# Mutating a minibinder against a Mucilaginibacter DUF4348 protein

The binder covers a patch of β-strands and neighboring loops on the DUF4348 domain-containing protein of Mucilaginibacter sp. PPCGB 2223. This surface mixes isoleucine, valine and phenylalanine side chains with charged groups and exposed backbone.

Target sequence: MMMACNGRHDKTVLSADKSFDAFFQLFKTDSVFQKSRIIFPLKVFTAGDEGESDTKTVTETRMKFIGLFIDKSEKGIVIKKMLSGNKTNIRFQIQDTGFEEEFTFIKINSKWYLSSVTDNSD

The starting 92-residue minibinder: MEVLRISQVAESGGESFEDVFYLPVTRDENGEIVIDPDDIFREIERIRKEAKKSGKARLAKKFLKDSLSALFMAFLDIGLSPGSRVELVRRN

A model of the two together, with the target as the first chain:
């Protein structure tokens, strides 16, 4: 019921998209909402050394909930937001490992969606 | 007990460092895999120590990067299969 709830959680949904931060808070914690706001097939880019790139796609039925966006302070986890108009990039890093994932969100019809992931690990 | 096993080789400049990144996991009441961040950081430190002990400290960062990327990609693909680079192993 809460999941597809007649979209008549209009205030909640509209509130969720009034700012990227409101959207992202719900995106991080609600598995049904998360999947509803991913553009499938989800494009995953691997950025290696210069001149090297690879693209994979992920289907909705195969994807597990991404619970990596931990809100609480975790020593050694860094999240940076770069918002520009209808696009927001979130960089998730684990300090001193070179692990970095970049999540690209785009706003379509007043709603935020995850459009791609780039593995920027160096 | 279930463990995520990530087999990895880091190579650079004619050197290599090989190890297995092990993460114990639990499951919540919905069956979703749960990883304690403290276990991630503990395993990171173990890998750094092993690489240093082997005289290959320079390869630790690449090993960790590749292992953590593989872990993340496994969650995106659903495919934790036996014999893959990332696998879920049961221990009794």
């Amino acid at each position: 019921m809460m999941m597809a709830c007649n979209g008549r959680h209009d205030k909640t949904v509209l509130s969720a998209d009034k700012s990227f931060d409101a959207f992202f808070q719900l995106f991080k914690t609600d598995s049904v909402f998360q999947k509803s706001r991913i553009i499938f097939p989800l494009k995953v880019f691997t950025a290696g050394d210069e001149g090297e790139s690879d693209t994979k796609t992920v289907t909705e039925t195969r994807m597990k909930f991404i619970g990596l966006f931990i809100d609480k302070s975790e020593k050694g986890i860094v999240i940076k937001k770069m918002l520009s108009g209808n696009k927001t990039n979130i960089r998730f890093q684990i300090q001193d490992t070179g692990f970095e994932e970049e999540f690209t969100f785009i706003k379509i019809n007043s709603k935020w969606y995850l459009s791609s992931v780039t593995d920027n690990s160096d | 007990m279930e463990v995520l096993r990530i087999s990895q080789v880091a190579e650079s400049g004619g050197e290599s460092f090989e190890d297995v990144f092990y993460l114990p996991v639990t499951r919540d009441e919905n069956g979703e895999i749960v990883i304690d961040p403290d276990d991630i950081f503990r395993e990171i430190e173990r890998i750094r120590k092993e690489a240093k002990k082997s005289g290959k400290a320079r390869l630790a960062k690449k090993f960790l990067k590749d292992s953590l990327s593989a872990l993340f990609m496994a969650f995106l693909d659903i495919g934790l299969s036996p014999g893959s680079r990332v696998e879920l192993v049961r221990r009794n």

All structures and binding effects described here come from computation, and none is an experimental observation.

At the start, the binder's first helix lies against target Ile70, Ile77, Ile94 and Thr97. Its second helix runs from target Thr97 across Phe99 and Phe103 toward Val44 and Met63. Each design is made from, and compared with, the running best, initially the starting binder.

## 1. R48L, K65N, L68S and L76M

With R48L, K65N, L68S and L76M, predicted binding is much weaker. The binder cannot be placed reliably, so only the old contacts offer clues. Binder Arg48 hydrogen-bonds to the backbone of target Asp96, and binder Leu68 covers target Ile94, Thr97 and Phe99. Leucine cannot make that bond, and serine probably fills the greasy site poorly.

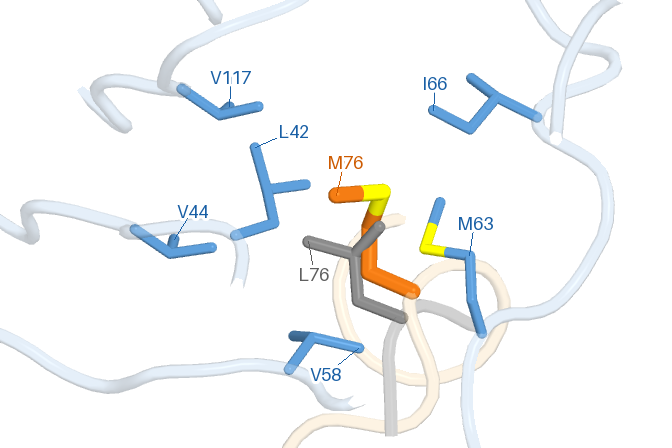
L76M, with the old side chain in gray, the new in orange, and target residues including Val44, Met63 and Ile66 in blue. Only one of the repeated predictions is pictured each time, with dashes for its possible hydrogen bonds; only those that persist from model to model count as bonds in the text.

## 2. F72Y

F72Y alone is computed to be unfavorable. Binder Phe72 sits among target Phe99, Glu101, Phe103 and Val117. Tyrosine adds a hydrogen bond to the backbone of target Leu68 but loses Val117. The bond may not repay the cost of burying a hydroxyl in a largely nonpolar pocket.

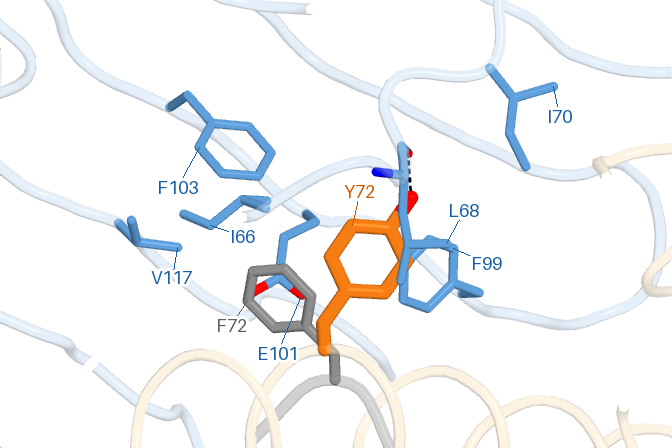
F72Y among target Leu68, Phe99, Phe103 and Val117.

## 3. L64M, K65N, F75N and L76R

The design carrying L64M, K65N, F75N and L76R is predicted to bind worse. The binder shifts, its positions 64 and 65 release target Thr97, and its position 75 moves its backbone hydrogen bond from target Lys64 to Phe65. Binder Arg76 finds no lasting partner, whereas leucine meets target Val44, Val58, Met63 and Ile66, a patch probably ill suited to a charge.

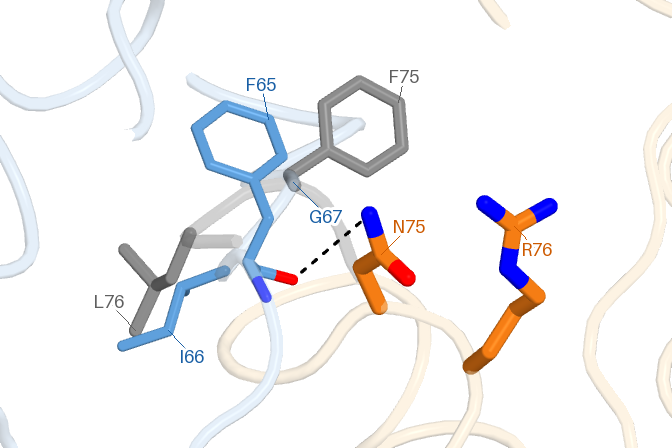
F75N and L76R near target Phe65 and Ile66, with the old binder overlaid on the new pose.

## 4. I35V, F41L, K61R and A74S

Together, I35V, F41L, K61R and A74S are favored by the calculation, and all are carried forward. Binder Arg61 still lies against target Thr97 and adds a salt bridge to Asp122. The smaller binder Leu41 retains target Gly76 and Ile77, while binder Val35 and Ser74 only graze the surface. The salt bridge is a plausible contributor, but no mutation is tested alone.

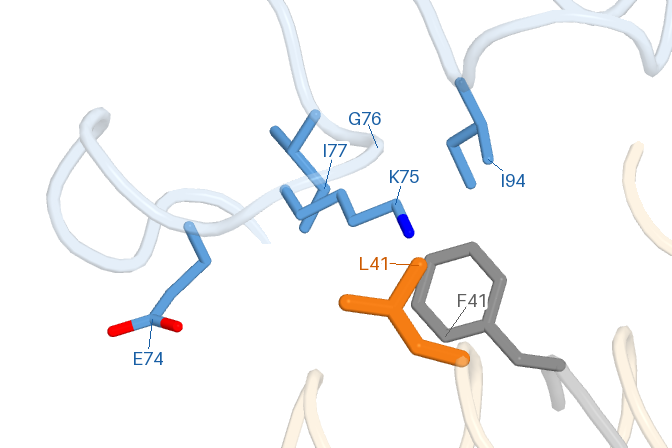
F41L beside target Lys75, Gly76, Ile77 and Ile94.

## 5. E32L and F72R

Pairing E32L with F72R is expected to hurt. Binder Arg72 forms a salt bridge with target Glu101 but gives up Ile66, Phe99 and Val117, probably a poor trade for the ring's hydrophobic burial. Binder Leu32 also loses the glutamate's hydrogen bond to the backbone of target Phe65.

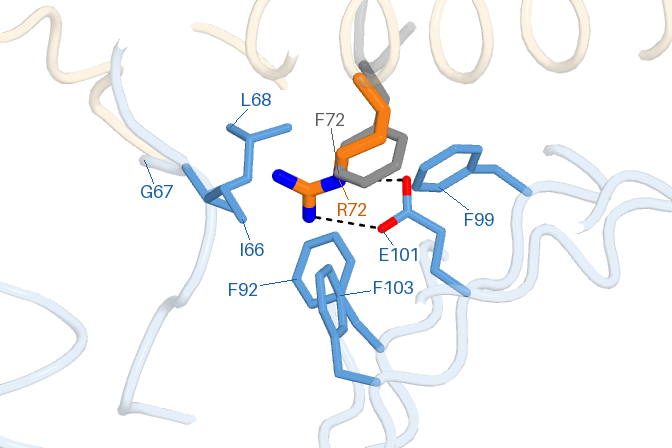
F72R among target Leu68, Phe99, Glu101 and Phe103.

## 6. L41Q, R48L, L68M and D77E

Predicted binding is weaker with L41Q, R48L, L68M and D77E. Binder Gln41 leaves target Gly76 and Ile77, binder Leu48 drops the hydrogen bonds to the target's Gln95 and Asp96 backbone, and binder Met68 loses target Thr97. Binder Glu77 moves its salt bridge from target Arg62 to Lys64, which apparently does not offset these losses.

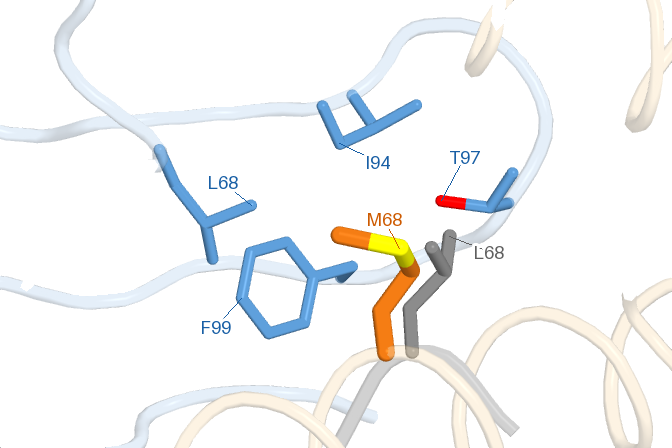
L68M facing target Ile94, Thr97 and Phe99.

## 7. E32D, L41F, R61V and L76M

E32D, L41F, R61V and L76M are, as a set, strongly disfavored by the calculation. Binder Val61 cannot form the salt bridge to target Asp122, and the shorter binder Asp32 loses the hydrogen bond to target Phe65. Binder Met76 keeps leucine's partners, and binder Phe41 still meets target Ile77, so the contacts only partly explain so large a drop.

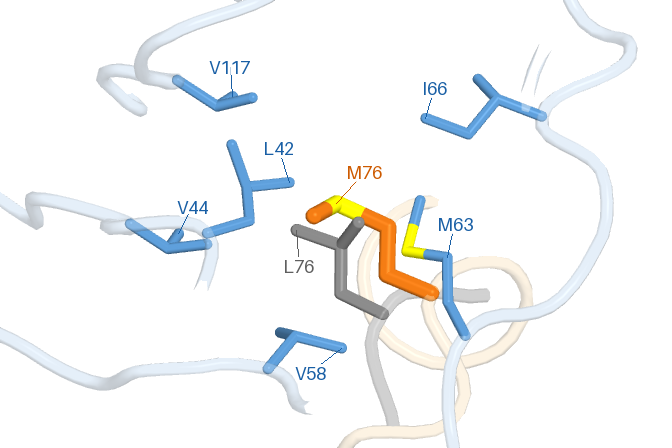
L76M beside target Val44, Met63 and Ile66.

## 8. D36H and P37M

With D36H and P37M, the design is predicted to bind better and becomes the running best. In the binder's first helix, Pro37 rests on target Ile70, whereas methionine reaches Ile77, Phe92 and Ile94. A long, flexible, nonpolar chain plausibly suits that cluster. Binder His36 has no persistent contact here, though its contribution cannot be separated.

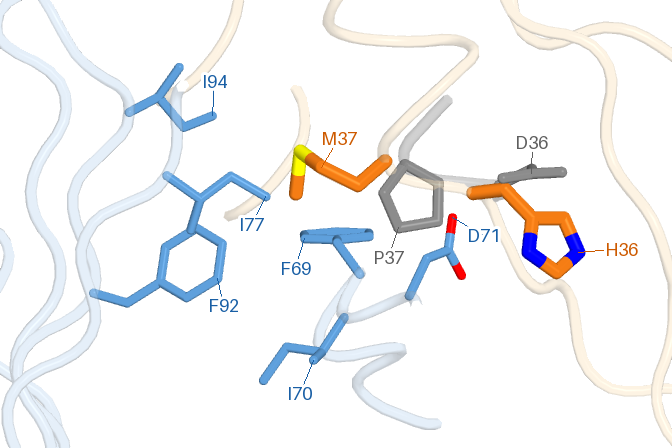
P37M and D36H near target Ile70, Ile77, Phe92 and Ile94.

## 9. L68Y and I78A

The combination of L68Y and I78A is computed to be unfavorable. Binder Tyr68 keeps target Phe99 but loses Ile94 and Thr97. In the binder loop after the second helix, Ala78 gains a backbone hydrogen bond with target Arg62 but leaves Val44, Lys56 and Val58. Both mutations seem to sacrifice nonpolar packing.

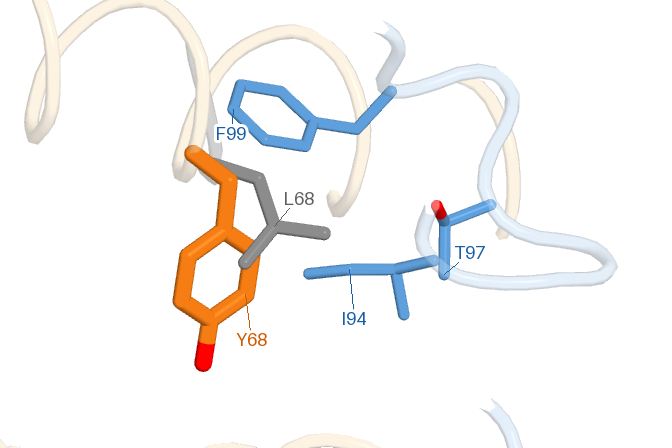
L68Y facing target Ile94, Thr97 and Phe99.

## 10. I40F and S69T

I40F with S69T gives weaker predicted binding. Binder Phe40 makes fuller contact with target Ile94 than isoleucine does, while binder Thr69 keeps serine's hydrogen bond to target Ser121 and loses the one to Asp119. Either that loss or the ring's bulk could be responsible.

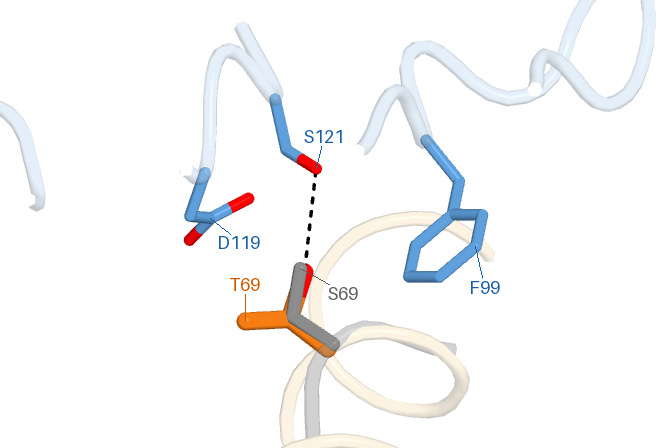
S69T beside target Phe99, Asp119 and Ser121.

## 11. R61L, L64M, L68W and F75N

Combining R61L, L64M, L68W and F75N is expected to hurt severely. No dependable arrangement of the complex emerges. Binder Leu61 lacks the charge to pair with target Asp122, binder Trp68 may be too large for leucine's site, and binder Asn75 removes a ring that rests on target Ile66.

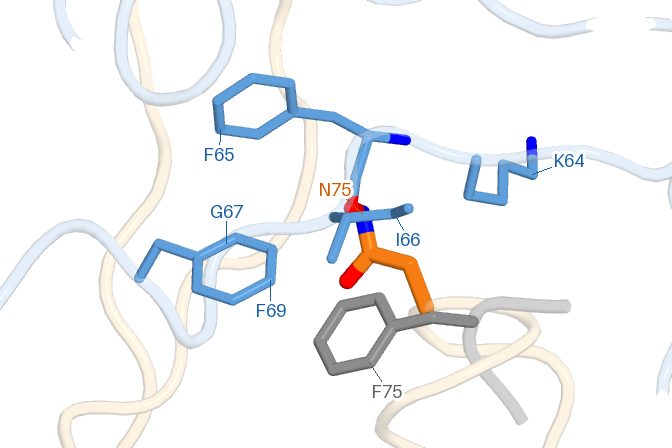
F75N near target Lys64, Phe65 and Ile66.

## 12. S69R

S69R alone is computed to be favorable and joins the running best. Binder Ser69 hydrogen-bonds to target Asp119 and Ser121. Arginine lies along both, forms a salt bridge with Asp119 and also meets target Phe99. Its aliphatic stem and charged tip seem well matched to a spot where aromatic surface borders an acidic edge.

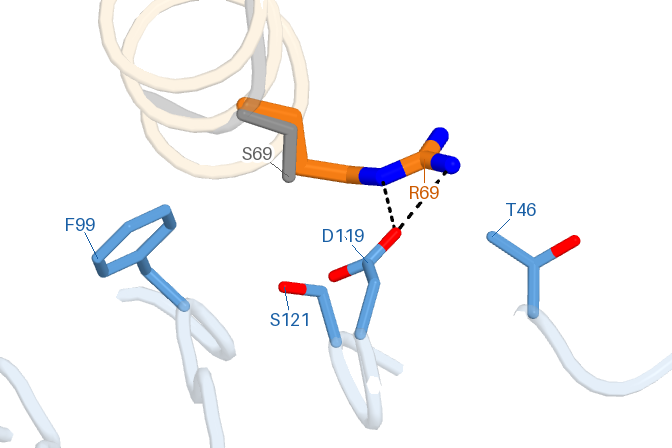
S69R beside target Phe99, Asp119 and Ser121.

## 13. V34I and L41N

Predicted binding is essentially unchanged by V34I and L41N, so the running best stays. Binder Ile34 meets target Ile70 just as valine does. Binder Leu41 by now only skims the target, and asparagine's hydrogen bond to the backbone of target Lys75 may make up for what little is lost.

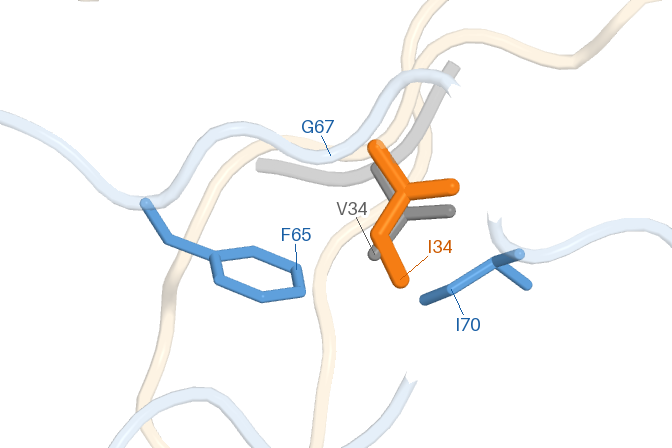
V34I near target Phe65, Gly67 and Ile70.

## 14. M37I and R48K

M37I with R48K is computed to be neutral and is not kept. Binder Ile37 retains target Ile77 and a backbone hydrogen bond to Asp71, but loses Phe92. Binder Lys48 exchanges hydrogen bonds to the target's Gln95 and Asp96 backbone for a salt bridge with Asp96. Both mutations preserve side-chain character, which may explain the even result.

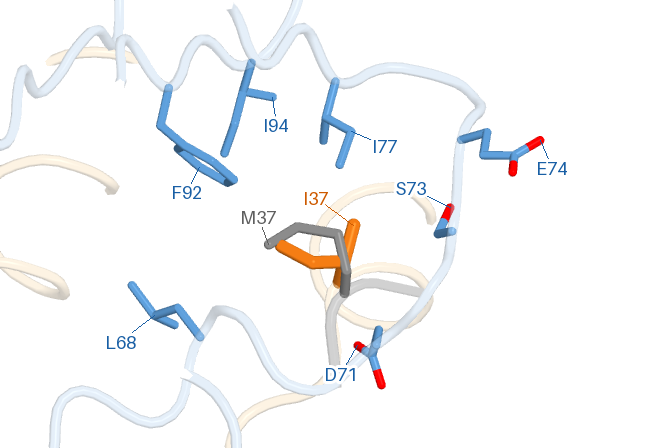
M37I among target Asp71, Ile77 and Phe92.

## 15. V34A

The V34A design is predicted to bind about as well as the running best, which keeps valine. Binder Ala34 touches target Gly67 instead of Ile70. With isoleucine also accommodated in design 13, size seems to matter little at this strand position.

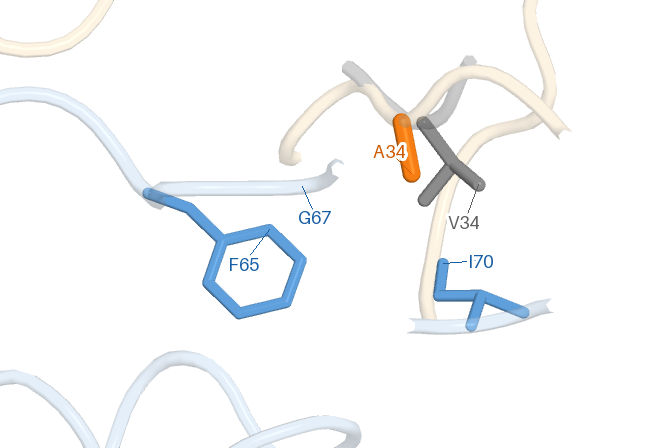
V34A near target Phe65, Gly67 and Ile70.

## 16. I40D and L68A

I40D and L68A together make predicted binding far weaker. The complex is too uncertain to read new contacts from. Binder Ala68 would probably leave a gap over target Ile94, Thr97 and Phe99, while binder Asp40 would bring a charge near target Leu68 and Ile94.

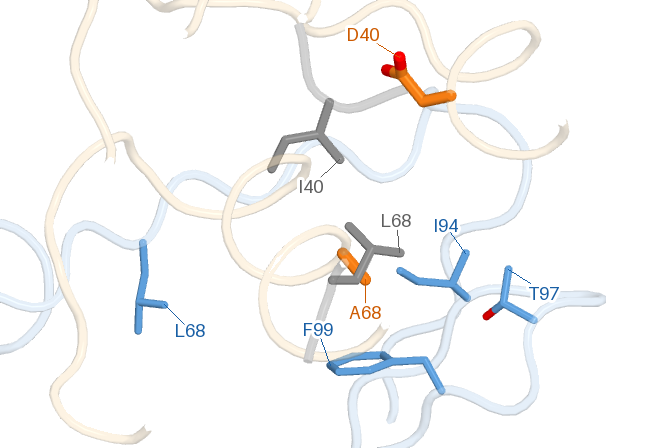
L68A and I40D near target Leu68, Ile94, Thr97 and Phe99.

## 17. M37P and R69S

M37P and R69S, which restore the starting residues, are disfavored by the calculation. Binder Pro37 does not reach target Phe92, and binder Ser69 loses the salt bridge, only brushing target Phe99, Asp119 and Ser121. The backbone hydrogen bond between binder Lys65 and target Thr97 also disappears. The result agrees with designs 8 and 12.

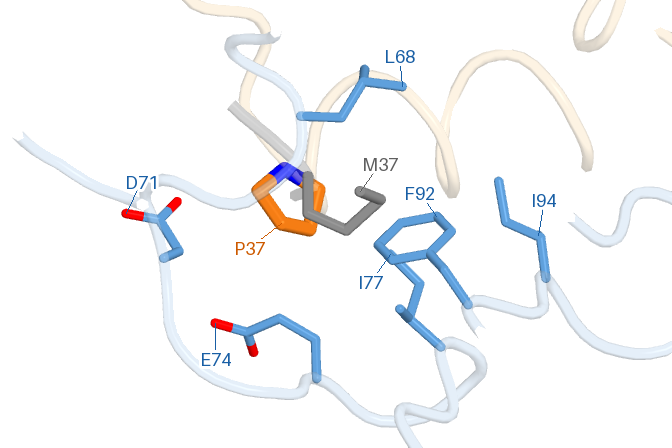
M37P among target Asp71, Ile77 and Phe92.

## 18. D28L, R48H, L71M and F75W

With D28L, R48H, L71M and F75W, the design is predicted to bind much worse. Binder Leu28 loses the hydrogen bond to target Ser31, and binder His48 keeps its bond to target Asp96 but not Gln95. Binder Met71 and Trp75 both leave target Leu68, and the backbone bonds to target Lys64 and Gly67 vanish, suggesting a loosened hold along that whole loop.

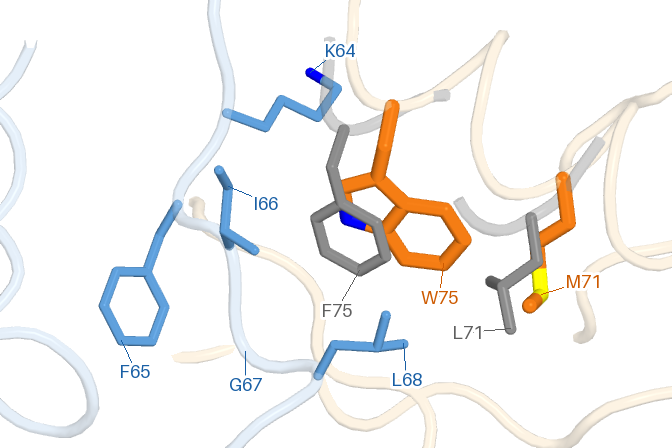
F75W and L71M along the target loop from Lys64 to Leu68.

## 19. E32N, I33L, R48K and L68M

The set E32N, I33L, R48K and L68M is expected to hurt. Binder Asn32 hydrogen-bonds to target Ser31 and binder Lys48 pairs with target Asp96, but binder Met68 again loses target Thr97. Binder Leu33 makes no lasting contact, and its neighbors Val34 and Val35 release target Ile70 and Gly67. Losses in either region could explain the outcome.

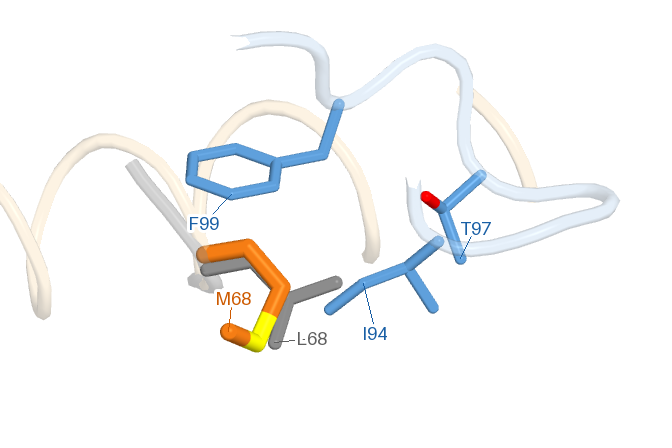
L68M facing target Ile94, Thr97 and Phe99.

## What this target wants from a binder

The overall best is design 12, which carries I35V, D36H, P37M, F41L, K61R, S69R and A74S. It is predicted to bind far better than the start, with a confidently modelled interface.

Final sequence: MEVLRISQVAESGGESFEDVFYLPVTRDENGEIVVHMDDILREIERIRKEAKKSGKARLARKFLKDSLRALFMSFLDIGLSPGSRVELVRRN

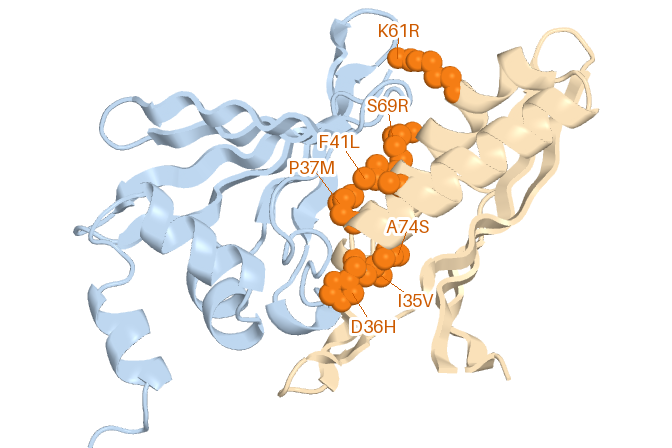
The final complex, with the target in pale blue, the binder in pale orange, and side chains that differ from the start as orange spheres.

The predictions favor a hydrophobic face on the binder's second helix. Binder Phe72 fills the pocket around target Phe99 and Phe103, where even an added hydroxyl is disfavored. Binder Leu68 spans target Ile94, Thr97 and Phe99, while binder Phe75 and Leu76 cover target Ile66 and its neighbors. Every design replacing Leu68, Phe75 or Leu76 in the binder is predicted to bind worse, though always with other mutations present.

Around that core, the calculation favors positive side chains facing the target's acidic edge: binder Arg69 at target Asp119, binder Arg61 at target Asp122, and arginine or lysine at binder position 48 beside target Asp96. Only Arg69's benefit is shown in isolation. Binder position 37 appears to suit methionine or isoleucine against target Ile77, while binder positions 34 and 41 look more forgiving.

The predictions argue against adding polarity to the hydrophobic core, markedly resizing its side chains, or replacing the surrounding arginines with nonpolar residues. They favor preserving the backbone hydrogen bonds to target Lys64, Gly67 and Thr97.